Researcher: The target is a diguanylate cyclase from Kordiimonadales.

Target sequence: MSVGRDTAVRDSLTGLRNMLSFEDLAEVMFANLQRRARQAVFARVEIANLKAVRATEGDEAADTLVRAVASILALHSRASDVLARVSDGAFALLMTDMDPSFVNTYFAHLMTRLEAAEVSTPNGVVRAVLNAGVSVSREGSVEDRLAHAHELAADARHMGPGKHQIELVVTE

Starting binder: MKLIYKPLDLKLDPKWYQKLSDETFEAWVNGDYKKFKRLHKKYLKEMKKVEKELGFKFDPYKIVPND

Predicted starting complex, target first:
């Protein structure tokens, strides 16, 4: 009997890692960064309009849009980074060895690249609306960093379409 | 304590600066670390030059205290 490691590790729609695989790998990588006194860069990227697209254009269109976003994220991530789909329209990233002075530049360009994510439907072209939250820190746990990135993505969503927010967390 | 990076608005920057930051981004993504280091150093140097001309200190994080 064969249970594919792909289904235990990979998201079937996108081929990206799933949440559990992301967390397992991130635990090892974050611990290593913390031992080296390096800041980790955790991010959450959300397709803000995915629910609406699924409702109005159907599952196939929504799934195509998810794959388009996943492809752009993969194209602009290095092999050493960790990229996962963590829910229907949300992705997690861990950027390794990214200097804090480059974080702002990286995400500004990444968000611009993500504007290209789209799907053709009988009603026309629908583009993804992206929001992101980025937690920069060497403190806490993977859970803490993902929760912080999630909070920031939610804050960015309230600020408007295509917005992202980045915070550095330091020990007091 | 949490410090906020103020997001860059690439469309408002001069074209040469946009081009330099874009090339730096591409070099990082492509794993061309020699080129990345050179371009990123140049990017940071240009920010310091603007600081001297305008009389204020650039924070490459653009961090503000979170109330």
């Amino acid at each position: 009997m064969s249970v594919g490691r792909d289904t235990a590790v990979r998201d079937s729609l996108t081929g990206l890692r799933n949440m559990l695989s992301f967390e397992d790998l991130a635990e090892v990588m974050f611990a290593n960064l913390q031992r080296r006194a390096r800041q980790a860069v955790f991010a959450r990227v959300e397709i803000a309009n995915l629910k609406a697209v699924r409702a109005t254009e159907g599952d196939e269109a929504a799934d195509t849009l998810v794959r388009a976003v996943a492809s752009i994220l993969a194209l602009h991530s290095r092999a050493s980074d960790v990229l996962a789909r963590v829910s229907d329209g949300a992705f997690a990233l861990l950027m390794t060895d990214m200097d804090p002075s480059f974080v702002n530049t990286y995400f500004a360009h990444l968000m611009t690249r993500l504007e290209a994510a789209e799907v053709s439907t009988p009603n026309g072209v629908v583009r993804a609306v992206l929001n992101a939250g980025v937690s920069v820190s060497r403190e806490g746990s993977v859970e803490d960093r993902l929760a912080h990135a999630h909070e920031l993505a939610a804050d960015a969503r309230h600020m408007g379409p295509g917005k992202h927010q980045i915070e550095l967390v330091v020990t007091e | 304590m949490k410090l906020i990076y103020k997001p860059l608005d690439l469309k408002l920057d001069p074209k040469w600066y946009q081009k330099l930051s874009d090339e730096t981004f591409e070099a990082w993504v492509n794993g061309d670390y020699k080129k990345f280091k050179r371009l990123h150093k140049k990017y940071l140097k240009e920010m310091k030059k603007v600081e001297k001309e305008l009389g204020f200190k650039f924070d490459p994080y653009k961090i503000v205290p979170n109330d």

Modeller: All structures and binding effects here are predicted rather than measured, and may be mistaken.

Researcher: Label the binder's D22->A variant as a predicted gain, loss or neutral for binding.

Modeller: A gain, and it becomes the reference. In the first helix, D22 hydrogen-bonds to target H109 and forms a salt bridge with R113. Alanine keeps only a backbone hydrogen bond to H109, so the acid's contacts are apparently dispensable.

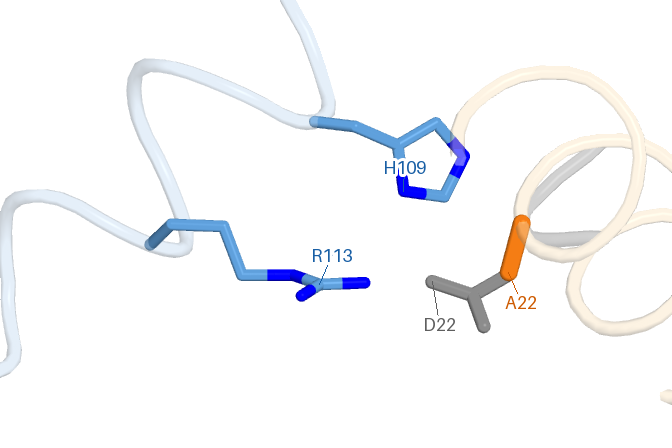
D22->A near target H109 and R113, with the old side chain gray, the new orange and target residues blue. Here and below, any dashes link polar atoms that lie close in one sampled model; the description keeps to bonds found in a majority of the models.

Researcher: What is the predicted verdict on Y5->L, L8->T and H40->F: help, hindrance or neither?

Modeller: A hindrance. In the first strand, leucine retains contact with target I166 but loses tyrosine's hydrogen bond to P100 and its wider packing. In the following loop, T8 trades packing on target N104, T105 and A108 for a hydrogen bond to N104. F40, in the second helix, packs on target S101 and F102. Lost packing may explain the drop, though no substitution is isolated.

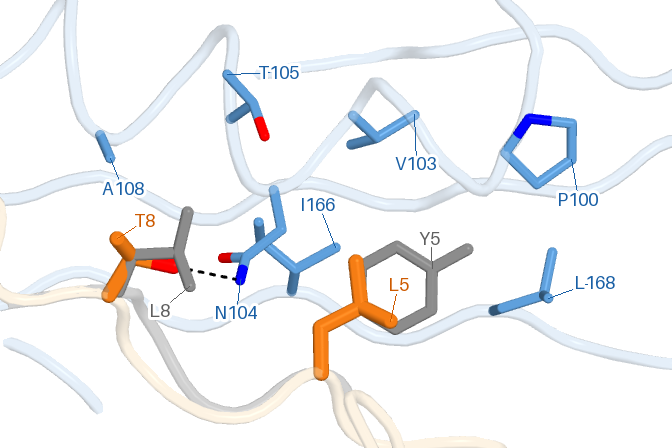
Y5->L and L8->T with target P100, N104, A108 and I166.

Researcher: Is the K6->I, V29->A variant expected to bind less well than the reference?

Modeller: Yes, less well. Loop position 6 keeps its backbone hydrogen bond to target N104, and helical position 29 still touches H76. Binder Y33 loses its hydrogen bond to target R78, but the cause is unclear.

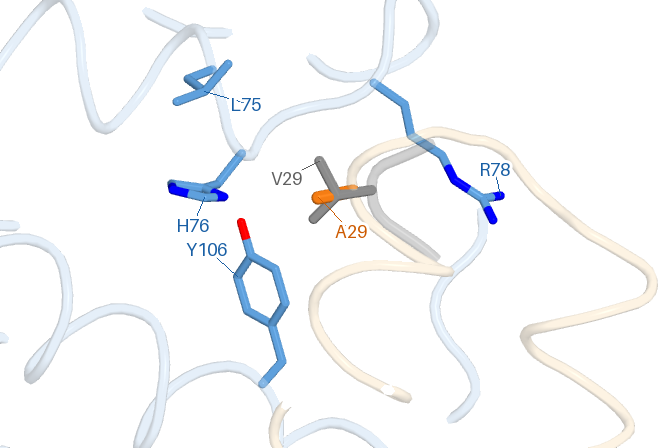
V29->A near target H76 and R78.

Researcher: Tell me whether W28->Q affects predicted binding.

Modeller: It weakens sharply, and the binder cannot be placed reliably. From the first helix, tryptophan lies against target R78, M98, F102 and Y106. Smaller, polar glutamine probably cannot cover that largely hydrophobic patch.

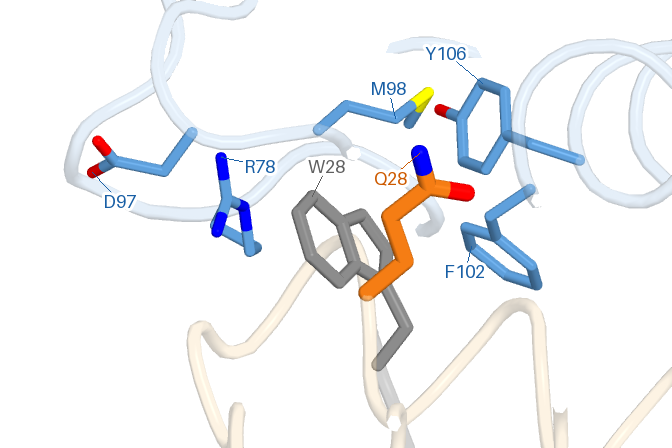
W28->Q, overlaid on the earlier pose, with target R78, M98, F102 and Y106.

Researcher: How does modelled binding shift, if at all, with F25->I, P60->S and D67->V?

Modeller: Far downward, leaving no trustworthy arrangement. F25, in the first helix, spans target H76, Y106, H109, L110 and R113, while the two loop residues contribute little contact. Losing the ring is the likeliest cause, but remains an inference.

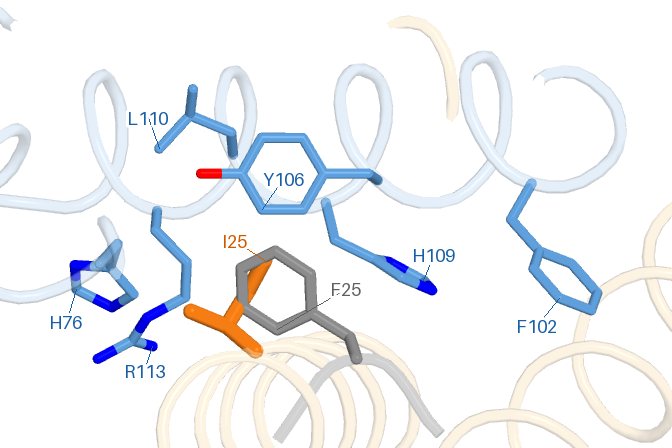
F25->I among target H76, Y106, H109, L110 and R113.

Researcher: Is Y5->F, L10->Y and F36->M a predicted gain, loss or neutral?

Modeller: A loss. Y5 gives up its strand pairing with target I166, loop residue L10 its packing on A108 and H109, and F36, in the second helix, its packing on F102. None of the replacements holds a lasting contact, so blame cannot be assigned.

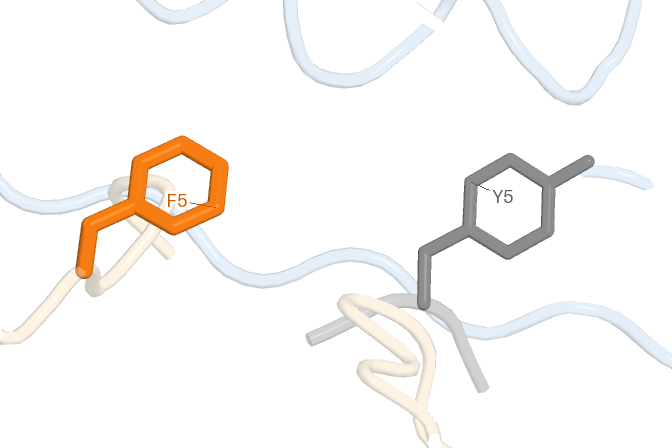
Y5->F, with the old binder overlaid on the new pose and no target residue close enough to draw.

Researcher: Should H40->Q help, hinder or do neither?

Modeller: It is predicted to hinder. Histidine hydrogen-bonds to target S101 and packs on F102, whereas glutamine only grazes them. A ring seems to suit this spot better than a flexible amide.

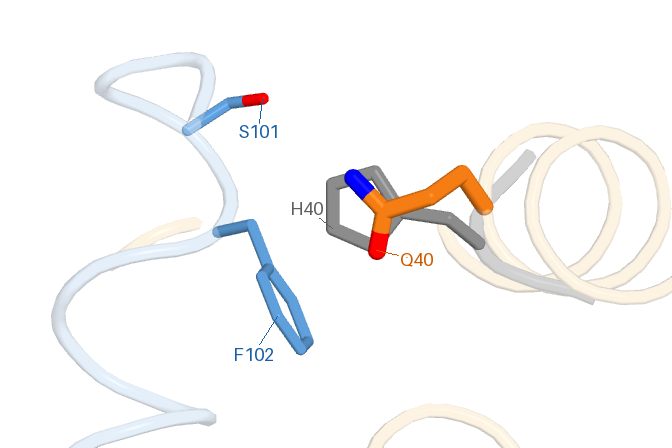
H40->Q beside target S101 and F102.

Researcher: Is predicted binding weaker with D13->M, H40->F and M47->R?

Modeller: No, it is stronger, and all three enter the reference. Loop position 13 and helical position 47 stay off the target. F40 swaps histidine's hydrogen bond for packing on target S101 and still meets F102, while binder Y43 and D59 gain contacts with target T105 and N104. That fits a preference for rings, but F40 also appeared in a losing combination and is never tested alone.

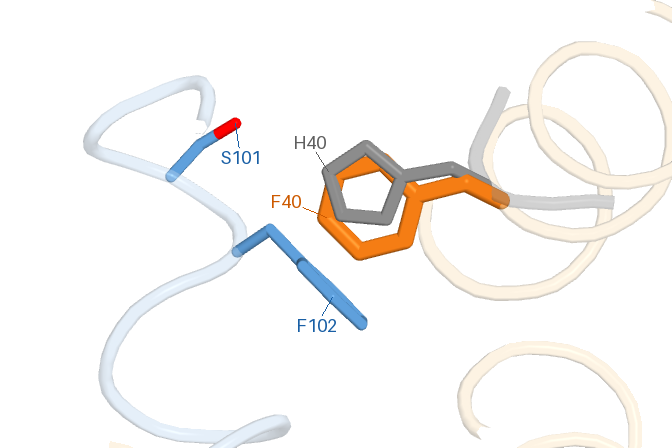
H40->F beside target S101 and F102.

Researcher: Does Y33->E affect modelled binding?

Modeller: It doesn't appear to, so tyrosine stays. In the second helix, Y33 only brushes target R78 in this reference. Glutamate forms a salt bridge there but also approaches the target's negative D97, so attraction and repulsion may cancel.

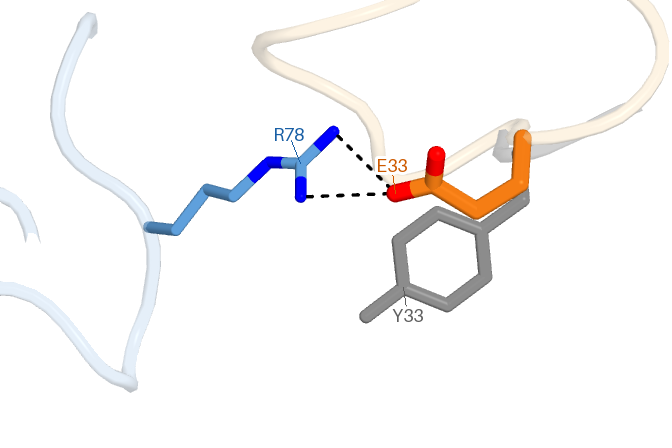
Y33->E beside target R78.

Researcher: Which way, if any, do L10->H, S21->T and N66->W shift predicted binding?

Modeller: Steeply downward. H10 keeps target A108 but loses H109. In the first helix, T21 trades serine's hydrogen bond to H109 for packing on T105. Near the tail, W66 finds no stable partner. The binder moves and loses strand pairing with target L168 and V170, perhaps because its hold around H109 loosens.

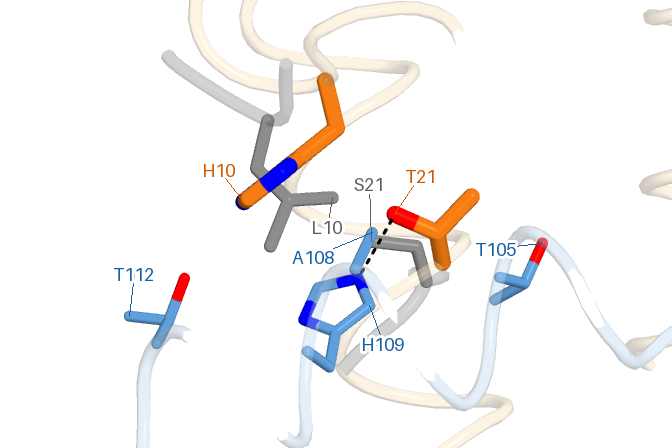
L10->H and S21->T near target T105, A108 and H109.

Researcher: Label L10->R by its expected effect on binding.

Modeller: A large loss. Arginine fails to reproduce leucine's packing on target A108 and H109, and binder K6 and L8 lose backbone hydrogen bonds to target N104. Together with the tyrosine and histidine variants, this suggests the site prefers a compact, nonpolar side chain.

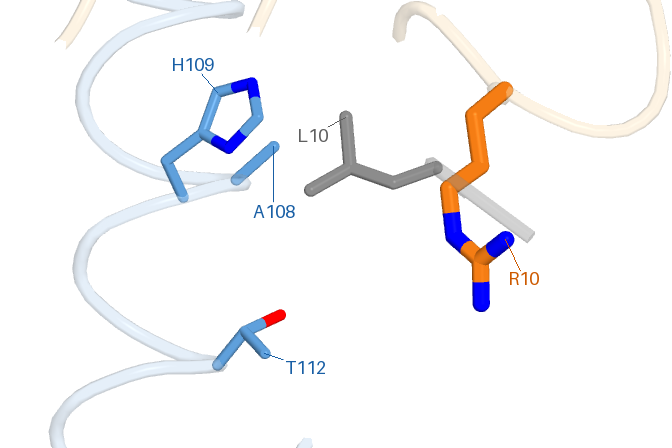
L10->R near target A108, H109 and T112.

Researcher: And the predicted verdict on M1->E?

Modeller: A hindrance. M1 starts the first strand, pairing with the backbone of target V170. Glutamate only skims that region, and the strand changes register, with binder Y5 replacing L3 opposite target L168. Repulsion from target E172 might contribute.

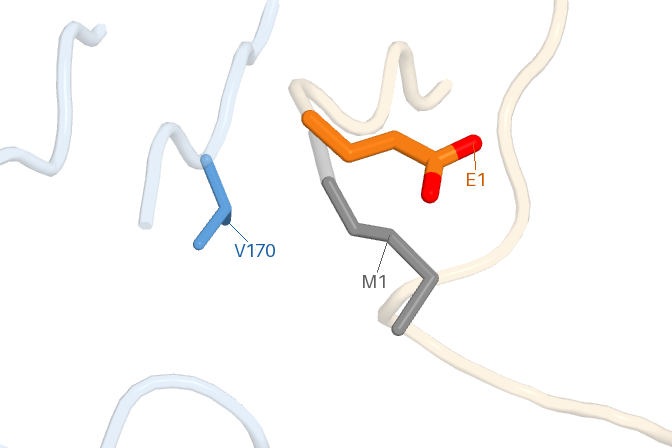
M1->E beside target V170.

Researcher: Is the L3->K, S21->D, A22->D variant modelled to bind less well?

Modeller: Yes, much less well. K3 loses leucine's backbone pairing with target L168 and packing on V170, and the binder is displaced. Both aspartates hydrogen-bond to target H109. I suspect the charge on the strand, though restoring D22 also undoes an earlier gain.

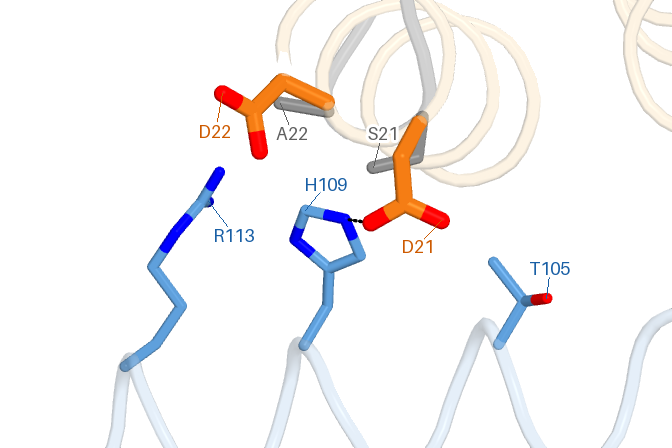
S21->D and A22->D near target T105, H109 and R113.

Researcher: Tell me whether P60->T and I63->E affect predicted binding.

Modeller: It improves, and both join the reference. Neither loop position 60 nor position 63, in the second strand, consistently touches the target before or after. The contacts don't explain this gain.

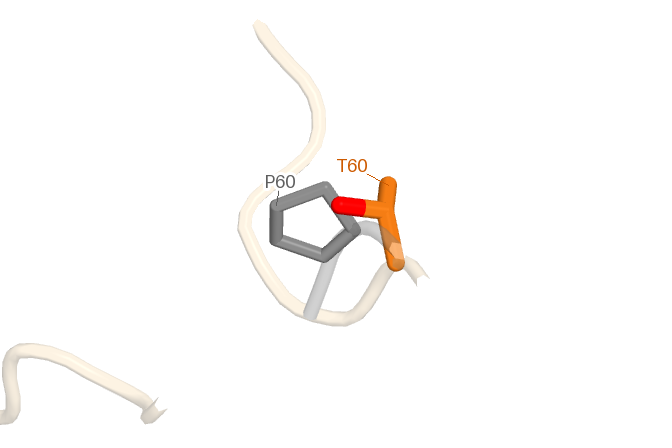
P60->T, with no target residue close enough to draw.

Researcher: Does computed binding shift with E23->K and K48->A?

Modeller: It shifts downward. These positions, one in each helix, stay clear of the target. Binder Y43 loses its packing on target T105 while other contacts appear, so any effect is presumably indirect.

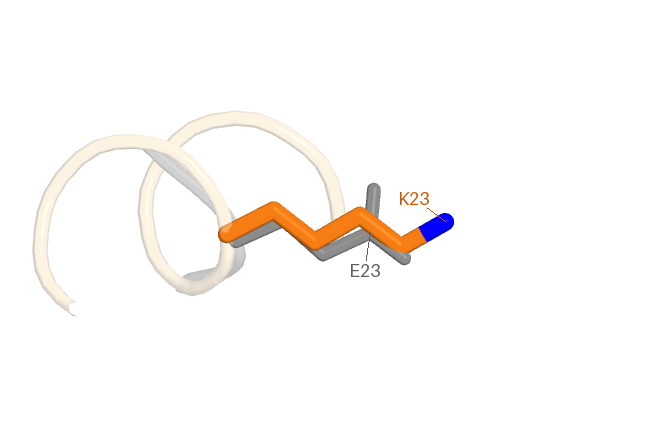
E23->K, with no target residue within drawing range.

Researcher: Predicted gain, loss or neutral for K2->E, A22->L and N66->L?

Modeller: A loss. L22 and L66 add packing on target H109 and V169, respectively. On the first strand, however, a salt bridge from K2 to target E167 becomes a meeting of like charges. That repulsion plausibly outweighs the packing.

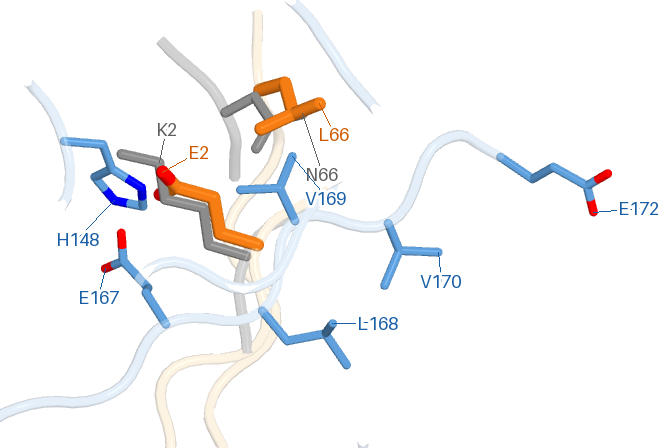
K2->E and N66->L near target E167, V169 and V170.

Researcher: Would Y17->L be expected to help, hinder or do neither?

Modeller: To help, so it is kept. Neither side chain at this first-helix position stays in contact with the target. Binder Y33 regains its hydrogen bond and packing with target R78, and A22 its backbone bond to H109, possibly because the helices settle differently.

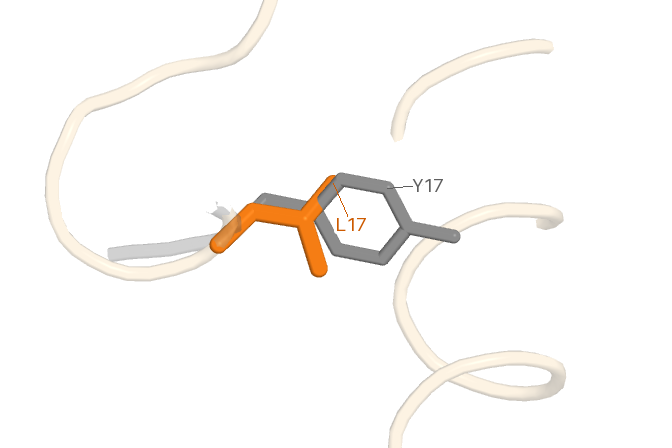
Y17->L, with no target residue near enough to show.

Researcher: Which design is best overall?

Modeller: This latest reference, predicted to bind far better than the start, with a confidently modelled interface. It carries D13->M, Y17->L, D22->A, H40->F, M47->R, P60->T and I63->E.

Final sequence: MKLIYKPLDLKLMPKWLQKLSAETFEAWVNGDYKKFKRLFKKYLKERKKVEKELGFKFDTYKEVPND

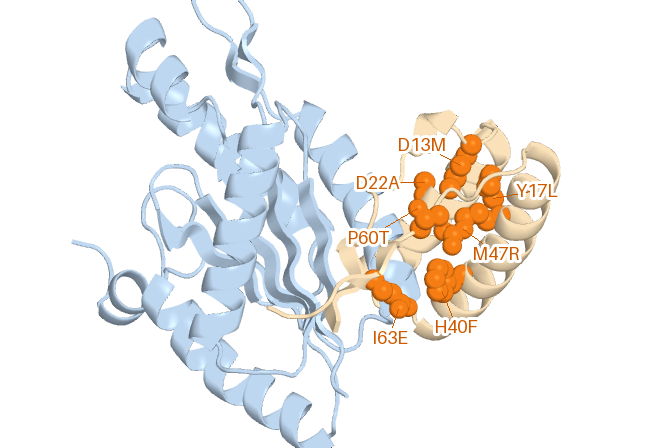
The final complex, with the target pale blue, the binder pale orange and changed side chains as orange spheres.

Researcher: What does this target want from a binder?

Modeller: The predictions favor a strand paired with target I166, L168 and V170, using uncharged M1, L3 and Y5, with positive K2 facing target E167. They favor leucines at binder positions 8 and 10 against target N104 to H109, and large aromatics F25 and W28 on the patch around target Y106. Binder F36 and a ring at 40 cover target F102, while small S21 and A22 meet H109 and E26 pairs with R113.

They disfavor glutamine at binder positions 28 and 40, arginine at 10 and glutamate at 1. With less certainty, they discourage shrinking F25, making position 2 acidic or charging position 3. An added salt bridge need not help, especially beside a like charge, and residues away from the interface can still change predicted binding.